# Point mutations in a minibinder against a Pseudomonadota sigma factor

An arginine lying against a leucine and a tyrosine of the binder marks one end of the site on this target, a sigma factor from Pseudomonadota. The rest of the site mixes further arginines with nonpolar and small polar side chains, mostly on helices. The binder is a 72-residue minibinder that meets this surface with its first two helices.

Target sequence: MSPNSHTAPSADAGLQDFERHRPRLFGLAYRMLGQRAEAEDLVQDVWLRWQDSERAAIAQPEAWLVTTATRLAIDRLRRLRVEREHYAVFWLPEPLV

Starting binder: MSDDERILRIVAIIYNRIVQIAEANSGNGSPSPDTIRSFRKIYSELADLYRDDARMRRRLRRLFRRFRRRLA

Folding the sequences together gives this model.
């Protein structure tokens, strides 16, 4: 016999499912990005995409969340790498003075 | 540890976790098509990230092939 209450799932079902996996997503993001603020931003981005997803069609929610977080982290690493290369070209060791 | 070695270690952890999830959810070690597609997409995006680094691409390819066999 399941004592599950119906009052919480309707309002927060997606949030509770996400929160179950949030620590893993943050740990992944922090290991990939190296900064807490970036990892927190990434986890929030995953949350927004999870909210916009058709959750009933997602057969393996944890796999979806982990792969989504990984792809977002790679995308951020790509942007950071481009910015570093752009900065190195524009900002020489001896700047304009 | 270099940033590249850190990325390789983290990718291995991620791939191992994806395989574990797929094996647990499929009951017979057969992952969903979506999981397989995501695994390949991650590899494609990492290969692009390191497109100018042949050594890293070789390491990533080796890593991807190792885990792909477990997802087949």
């Amino acid at each position: 016999m399941s004592p599950n209450s119906h009052t919480a799932p309707s309002a927060d079902a997606g949030l509770q499912d996400f929160e179950r996996h949030r620590p893993r997503l943050f740990g992944l993001a922090y290991r990939m990005l190296g900064q807490r603020a970036e990892a927190e931003d990434l986890v929030q981005d995953v949350w927004l995409r999870w909210q916009d997803s058709e959750r009933a069609a997602i057969a393996q929610p944890e796999a979806w969340l982990v792969t989504t977080a990984t792809r977002l982290a790679i995308d951020r690493l790509r942007r950071l790498r481009v910015e570093r290369e752009h900065y190195a070209v524009f900002w020489l060791p001896e700047p304009l003075v | 540890m270099s940033d590249d070695e850190r990325i390789l270690r983290i990718v291995a952890i991620i791939y191992n976790r994806i395989v574990q999830i797929a094996e647990a959810n499929s009951g017979n070690g057969s992952p969903s098509p979506d999981t397989i597609r995501s695994f390949r997409k991650i590899y494609s995006e990492l290969a692009d990230l390191y497109r100018d680094d042949a050594r890293m691409r070789r390491r990533l390819r080796r890593l991807f092939r190792r885990f792909r066999r477990r997802l087949a």

All structures and binding outcomes here are computed predictions, and none is measured. Each candidate adds one mutation to the running best, initially the starting binder, and is compared with it.

## R17->P

For this binder, R17->P is predicted to hinder binding. R17, in helix 1, forms a salt bridge with target E62 and lies against target R24 despite their like charge. The proline variant cannot be placed reliably on the target. Proline carries no charge and lacks the backbone NH a helix needs, so it probably costs both the bridge and local structure.

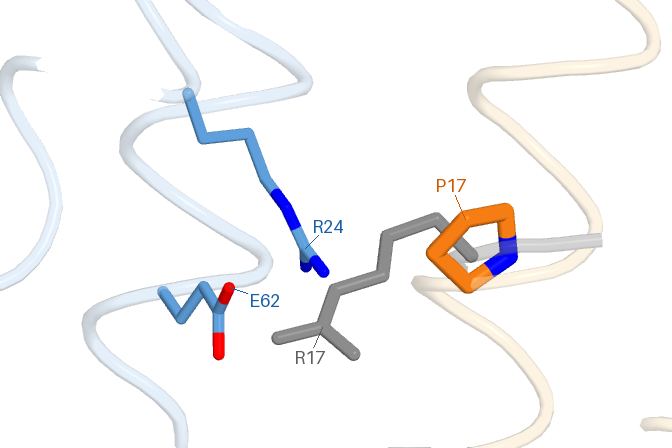
R17->P near target R24 and E62, with the old side chain in gray, the new one in orange and target residues in blue. Here and below, any dashes link polar atoms that lie close in one sampled model; some don't hold up in repeat predictions, and the text doesn't count them.

## Y50->D

If Y50->D is introduced, the predicted verdict for binding is impairment. The ring of Y50, in helix 2, rests against target R81, and with aspartate the model finds no dependable binding arrangement. A negative charge might seem to suit arginine, but this short side chain apparently cannot replace a broad aromatic surface.

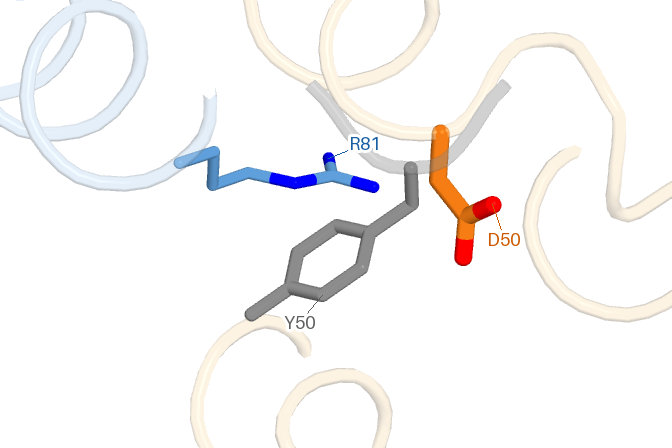
Y50->D beside target R81.

## I10->V

With I10->V, the binder is expected to bind much more tightly. I10, in helix 1, touches target R31 and M32; valine keeps both and adds target L28. Binder R6 also settles against target R31, and binder I21 against target Q60. Removing one carbon plausibly lets the helix seat more closely. This candidate becomes the running best.

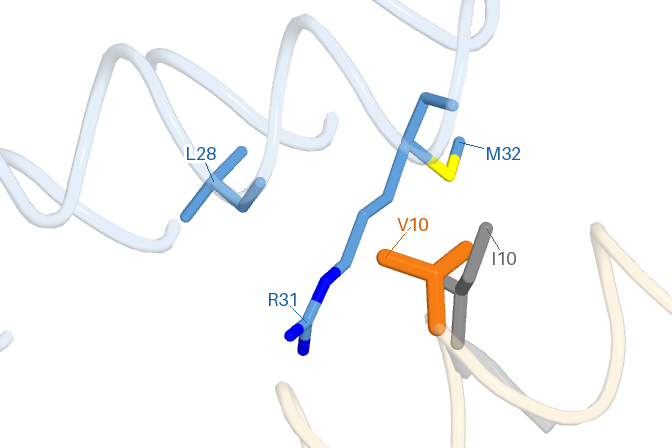
I10->V with target L28, R31 and M32.

## L46->A

With L46->A applied, binding to the target is presumably much reduced. L46, in helix 2, makes a nonpolar contact with target I74, whereas the alanine variant yields no trustworthy complex. A methyl group is probably too short to cover I74 and leaves a gap.

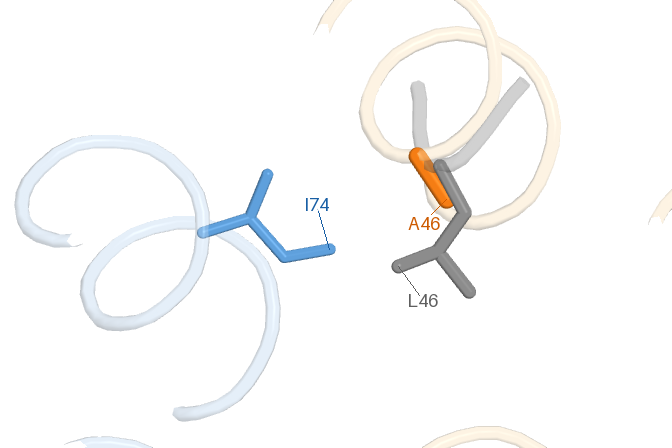
L46->A opposite target I74.

## V11->L

With V11->L in place, the modelled binder engages the target less well than the running best does. Neither side chain at this helix 1 position touches the target consistently. Elsewhere, binder I18 leaves target T67 and binder T35 loses its hydrogen bond to target Q60, while binder I14 gains target V66. The effect seems indirect, and these mixed changes do not clearly explain it.

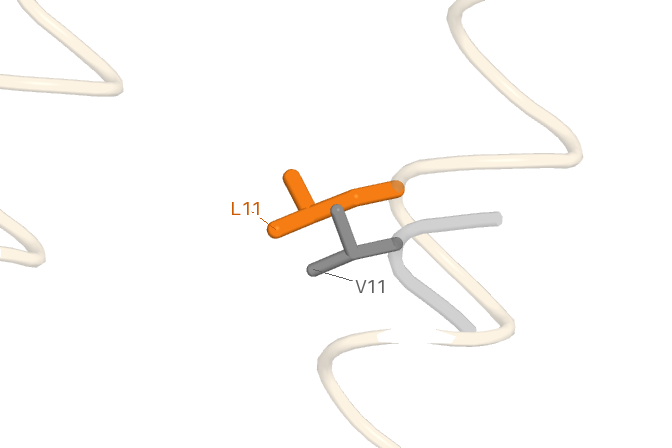
V11->L, with no target residue near enough to be drawn.

## L49->V

If the binder is given L49->V, it will likely bind far worse, according to the prediction. L49, in helix 2, lies against target L77, R78 and R81 and makes a backbone hydrogen bond to R81. Valine retains only L77 and R78. Its shorter reach may explain the loss of R81, and its branching near the backbone is less favorable in a helix.

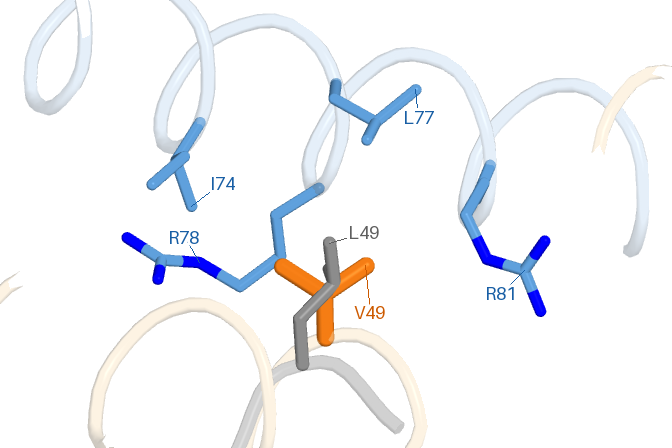
L49->V with target I74, L77, R78 and R81.

## I42->F

For this binder, I42->F is computed to hinder binding severely. I42, in helix 2, sits against target T67 and T70. With phenylalanine, the position of the binder becomes uncertain, which suggests that a rigid ring does not fit against these threonines.

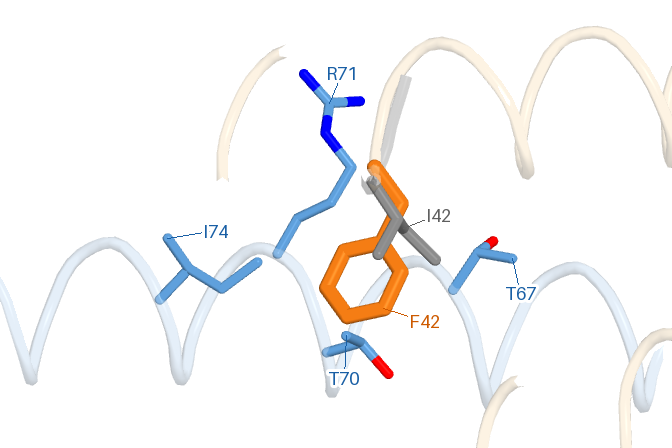
I42->F near target T67, T70, R71 and I74, with the variant laid onto the earlier design's pose.

## I42->H

If I42->H is introduced, the prediction is a large impairment of binding. Histidine keeps target T67 but loses T70, and the binder shifts, separating its I18 from target T67 and its E45 from target I74. Like phenylalanine, this smaller and more polar ring appears to be a poor substitute for the shape of isoleucine.

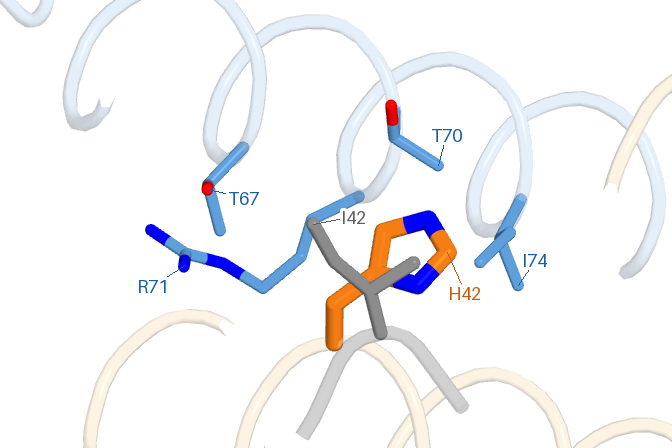
I42->H with target T67, T70, R71 and I74.

## I7->L

With I7->L, the binder is expected to bind much less tightly. In the running best, I7 of helix 1 contacts target M32, which leucine only grazes. Binder L49 also loses target L77. Since the two side chains are isomers, the position of the branch probably matters more here than overall hydrophobicity.

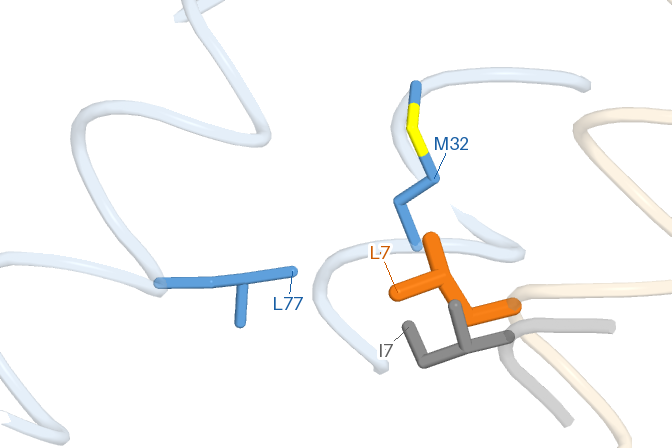
I7->L with target M32 and L77.

## I21->Y

With I21->Y applied, predicted binding is sharply reduced. I21, in helix 1, fits against target Q60, E62 and A63, but tyrosine keeps only Q60. Other contacts rearrange along the interface, with target L77 passing from binder L49 to binder I7. The ring may be too large for the place isoleucine occupies.

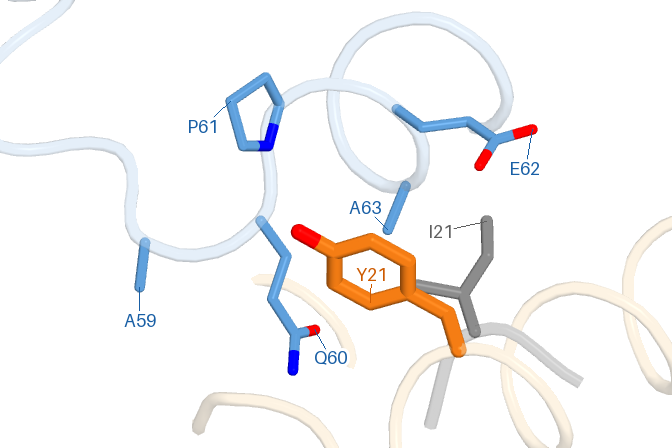
I21->Y beside the target stretch from A59 to A63.

## D3->E

With D3->E in place, the target is predicted to be engaged better than by the running best. D3, early in helix 1, forms a salt bridge with target R84; glutamate keeps it and also pairs with target R81. R81 further gains a salt bridge from binder D4 and a hydrogen bond from binder Y50, though it loses the backbone bond from binder L49. The extra methylene plausibly lets the charge reach both arginines. This candidate is the new running best, carrying V10 and E3.

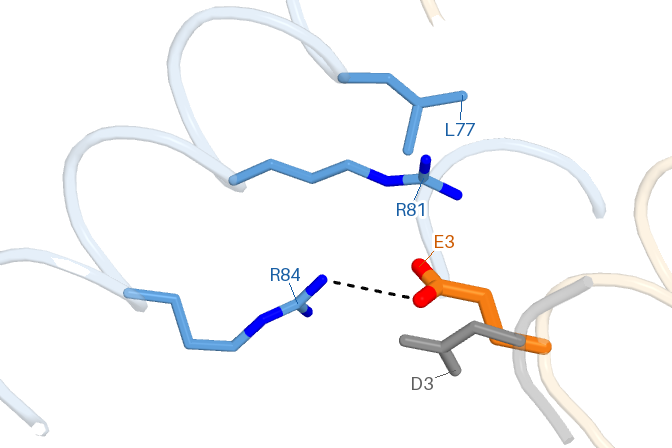
D3->E with target L77, R81 and R84.

## I14->M

If the binder is given I14->M, the model suggests it will bind the target worse. I14, in helix 1, spans target L28 and T70. Methionine keeps T70 but exchanges L28 for target V66 and T67. Binder I13 picks up L28, while binder N25, E45 and L49 each give up a contact. A flexible, unbranched chain may hold the helix less precisely.

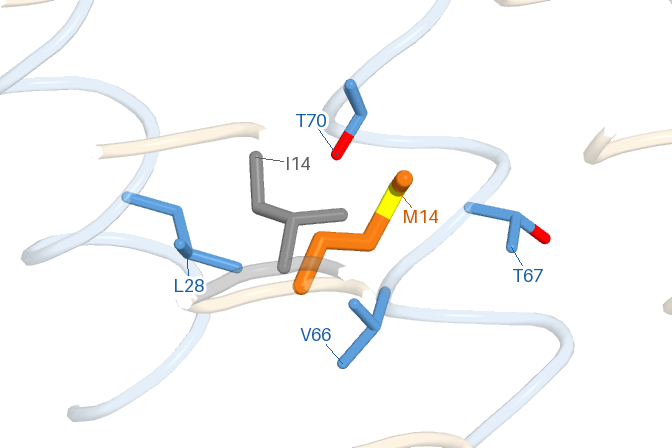
I14->M among target L28, V66, T67 and T70.

## I21->L

For this binder, I21->L is predicted to be roughly binding-neutral. Leucine keeps target E62 and A63 and loses Q60, while binder I42 gains target R71. Tyrosine kept only Q60, so an aliphatic fit against E62 and A63 seems to matter more. The running best retains I21.

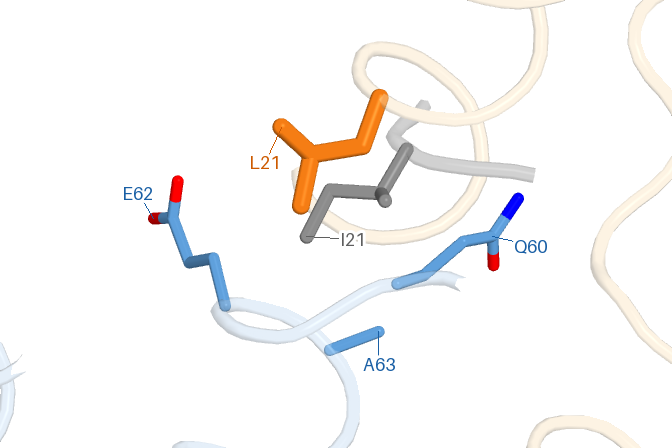
I21->L with target Q60, E62 and A63.

## L49->E

If L49->E is introduced, the computed result is a severe impairment of binding. L49 now touches target I74, L77, R78 and R81. Glutamate forms salt bridges with R78 and R81 but abandons I74 and L77, and binder E3 loses its own bridge to R81. The new charge pairs apparently fail to repay the lost nonpolar contact. Together with the valine result, this suggests a need for both reach and hydrophobicity.

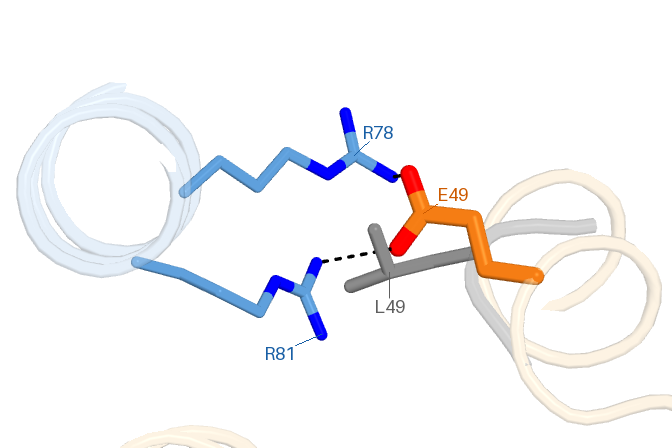
L49->E with target R78 and R81, the old binder laid onto the new pose.

## I42->V

With I42->V, the binder is expected to bind less tightly. Valine keeps target T70 and gains R71 but no longer touches T67, and binder N25 loses target Q60. The penalty is milder than for either ring, consistent with a position that prefers a branched aliphatic side chain large enough to span both threonines.

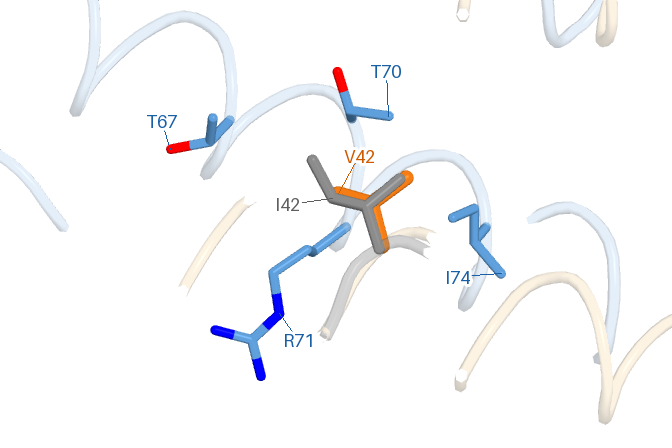
I42->V with target T67, T70, R71 and I74.

## V10->Y

With V10->Y applied, modelled binding is greatly reduced. Tyrosine touches target L28, R31 and M32 just as valine does, and binder I14, I18 and I42 even gain contacts, so the contacts do not explain the result. Crowding is one possibility, since isoleucine also fares worse than valine here.

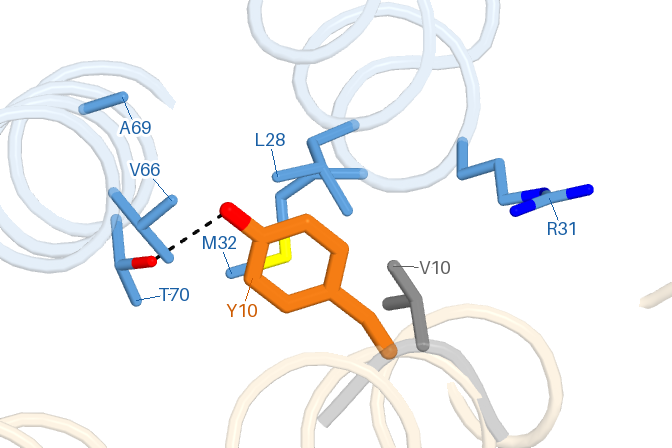
V10->Y with target L28, R31, M32, V66, A69 and T70.

## E3->Y

With E3->Y in place, the target is predicted to be engaged far worse than by the running best. Tyrosine gives up the salt bridges to target R81 and R84 and lies against target L77 instead. Binder L49 loses L77, and binder Y50 loses its hydrogen bond to R81. Both acidic residues fare better at this position, which points to charge as the requirement.

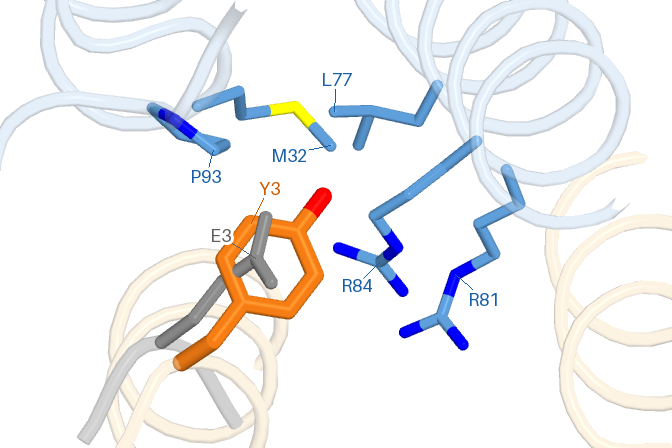
E3->Y with target M32, L77, R81, R84 and P93.

## S38->G

If the binder is given S38->G, it is predicted to bind the target better. S38, in helix 2, contacts target T67, which glycine scarcely reaches. Nearby, binder S32 gains contact with target Q60, and binder T35 with target A63. Although glycine usually destabilizes helices, removing the side chain may let this region approach the target more closely. The mutation is carried forward.

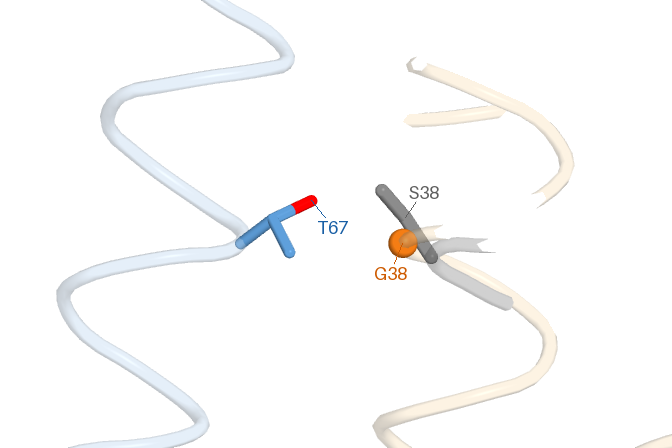
S38->G beside target T67.

## The overall best design

The best design combines I10->V, D3->E and S38->G. Its interface is modelled with confidence, and it is predicted to bind far better than the starting binder.

Final binder: MSEDERILRVVAIIYNRIVQIAEANSGNGSPSPDTIRGFRKIYSELADLYRDDARMRRRLRRLFRRFRRRLA

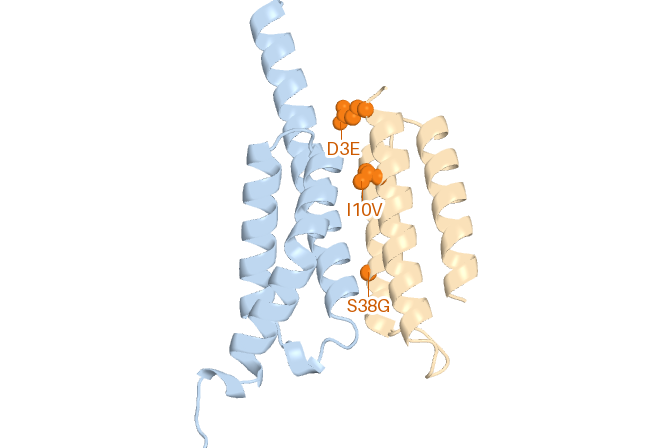
The whole final complex, with the target in pale blue, the binder in pale orange and the side chains that differ from the start as orange spheres.

## What the target wants from a binder

The predictions favor closely sized aliphatic side chains through the middle of the interface. On binder helix 1, these are isoleucine at 7 near target M32 and L77, valine at 10 against target L28, R31 and M32, isoleucine at 14 across target L28 and T70, and isoleucine or leucine at 21 against target E62 and A63. On helix 2, they are isoleucine at 42 against target T67 and T70, leucine at 46 against target I74, and leucine at 49 against target L77, R78 and R81.

Around this core, the predictions favor glutamate at binder position 3 for target R81 and R84, tyrosine at 50 against R81, arginine at 17 beside target E62, and glycine at 38 near target T67. They disfavor rings at binder positions 3, 10, 21 and 42, shorter side chains at 42, 46 and 49, proline at 17, and even the modest changes to leucine at 7 or 11 and methionine at 14. Despite the target's many arginines, an acidic residue is predicted to help at position 3 but to harm at 49 and 50, where it replaces a nonpolar or aromatic contact.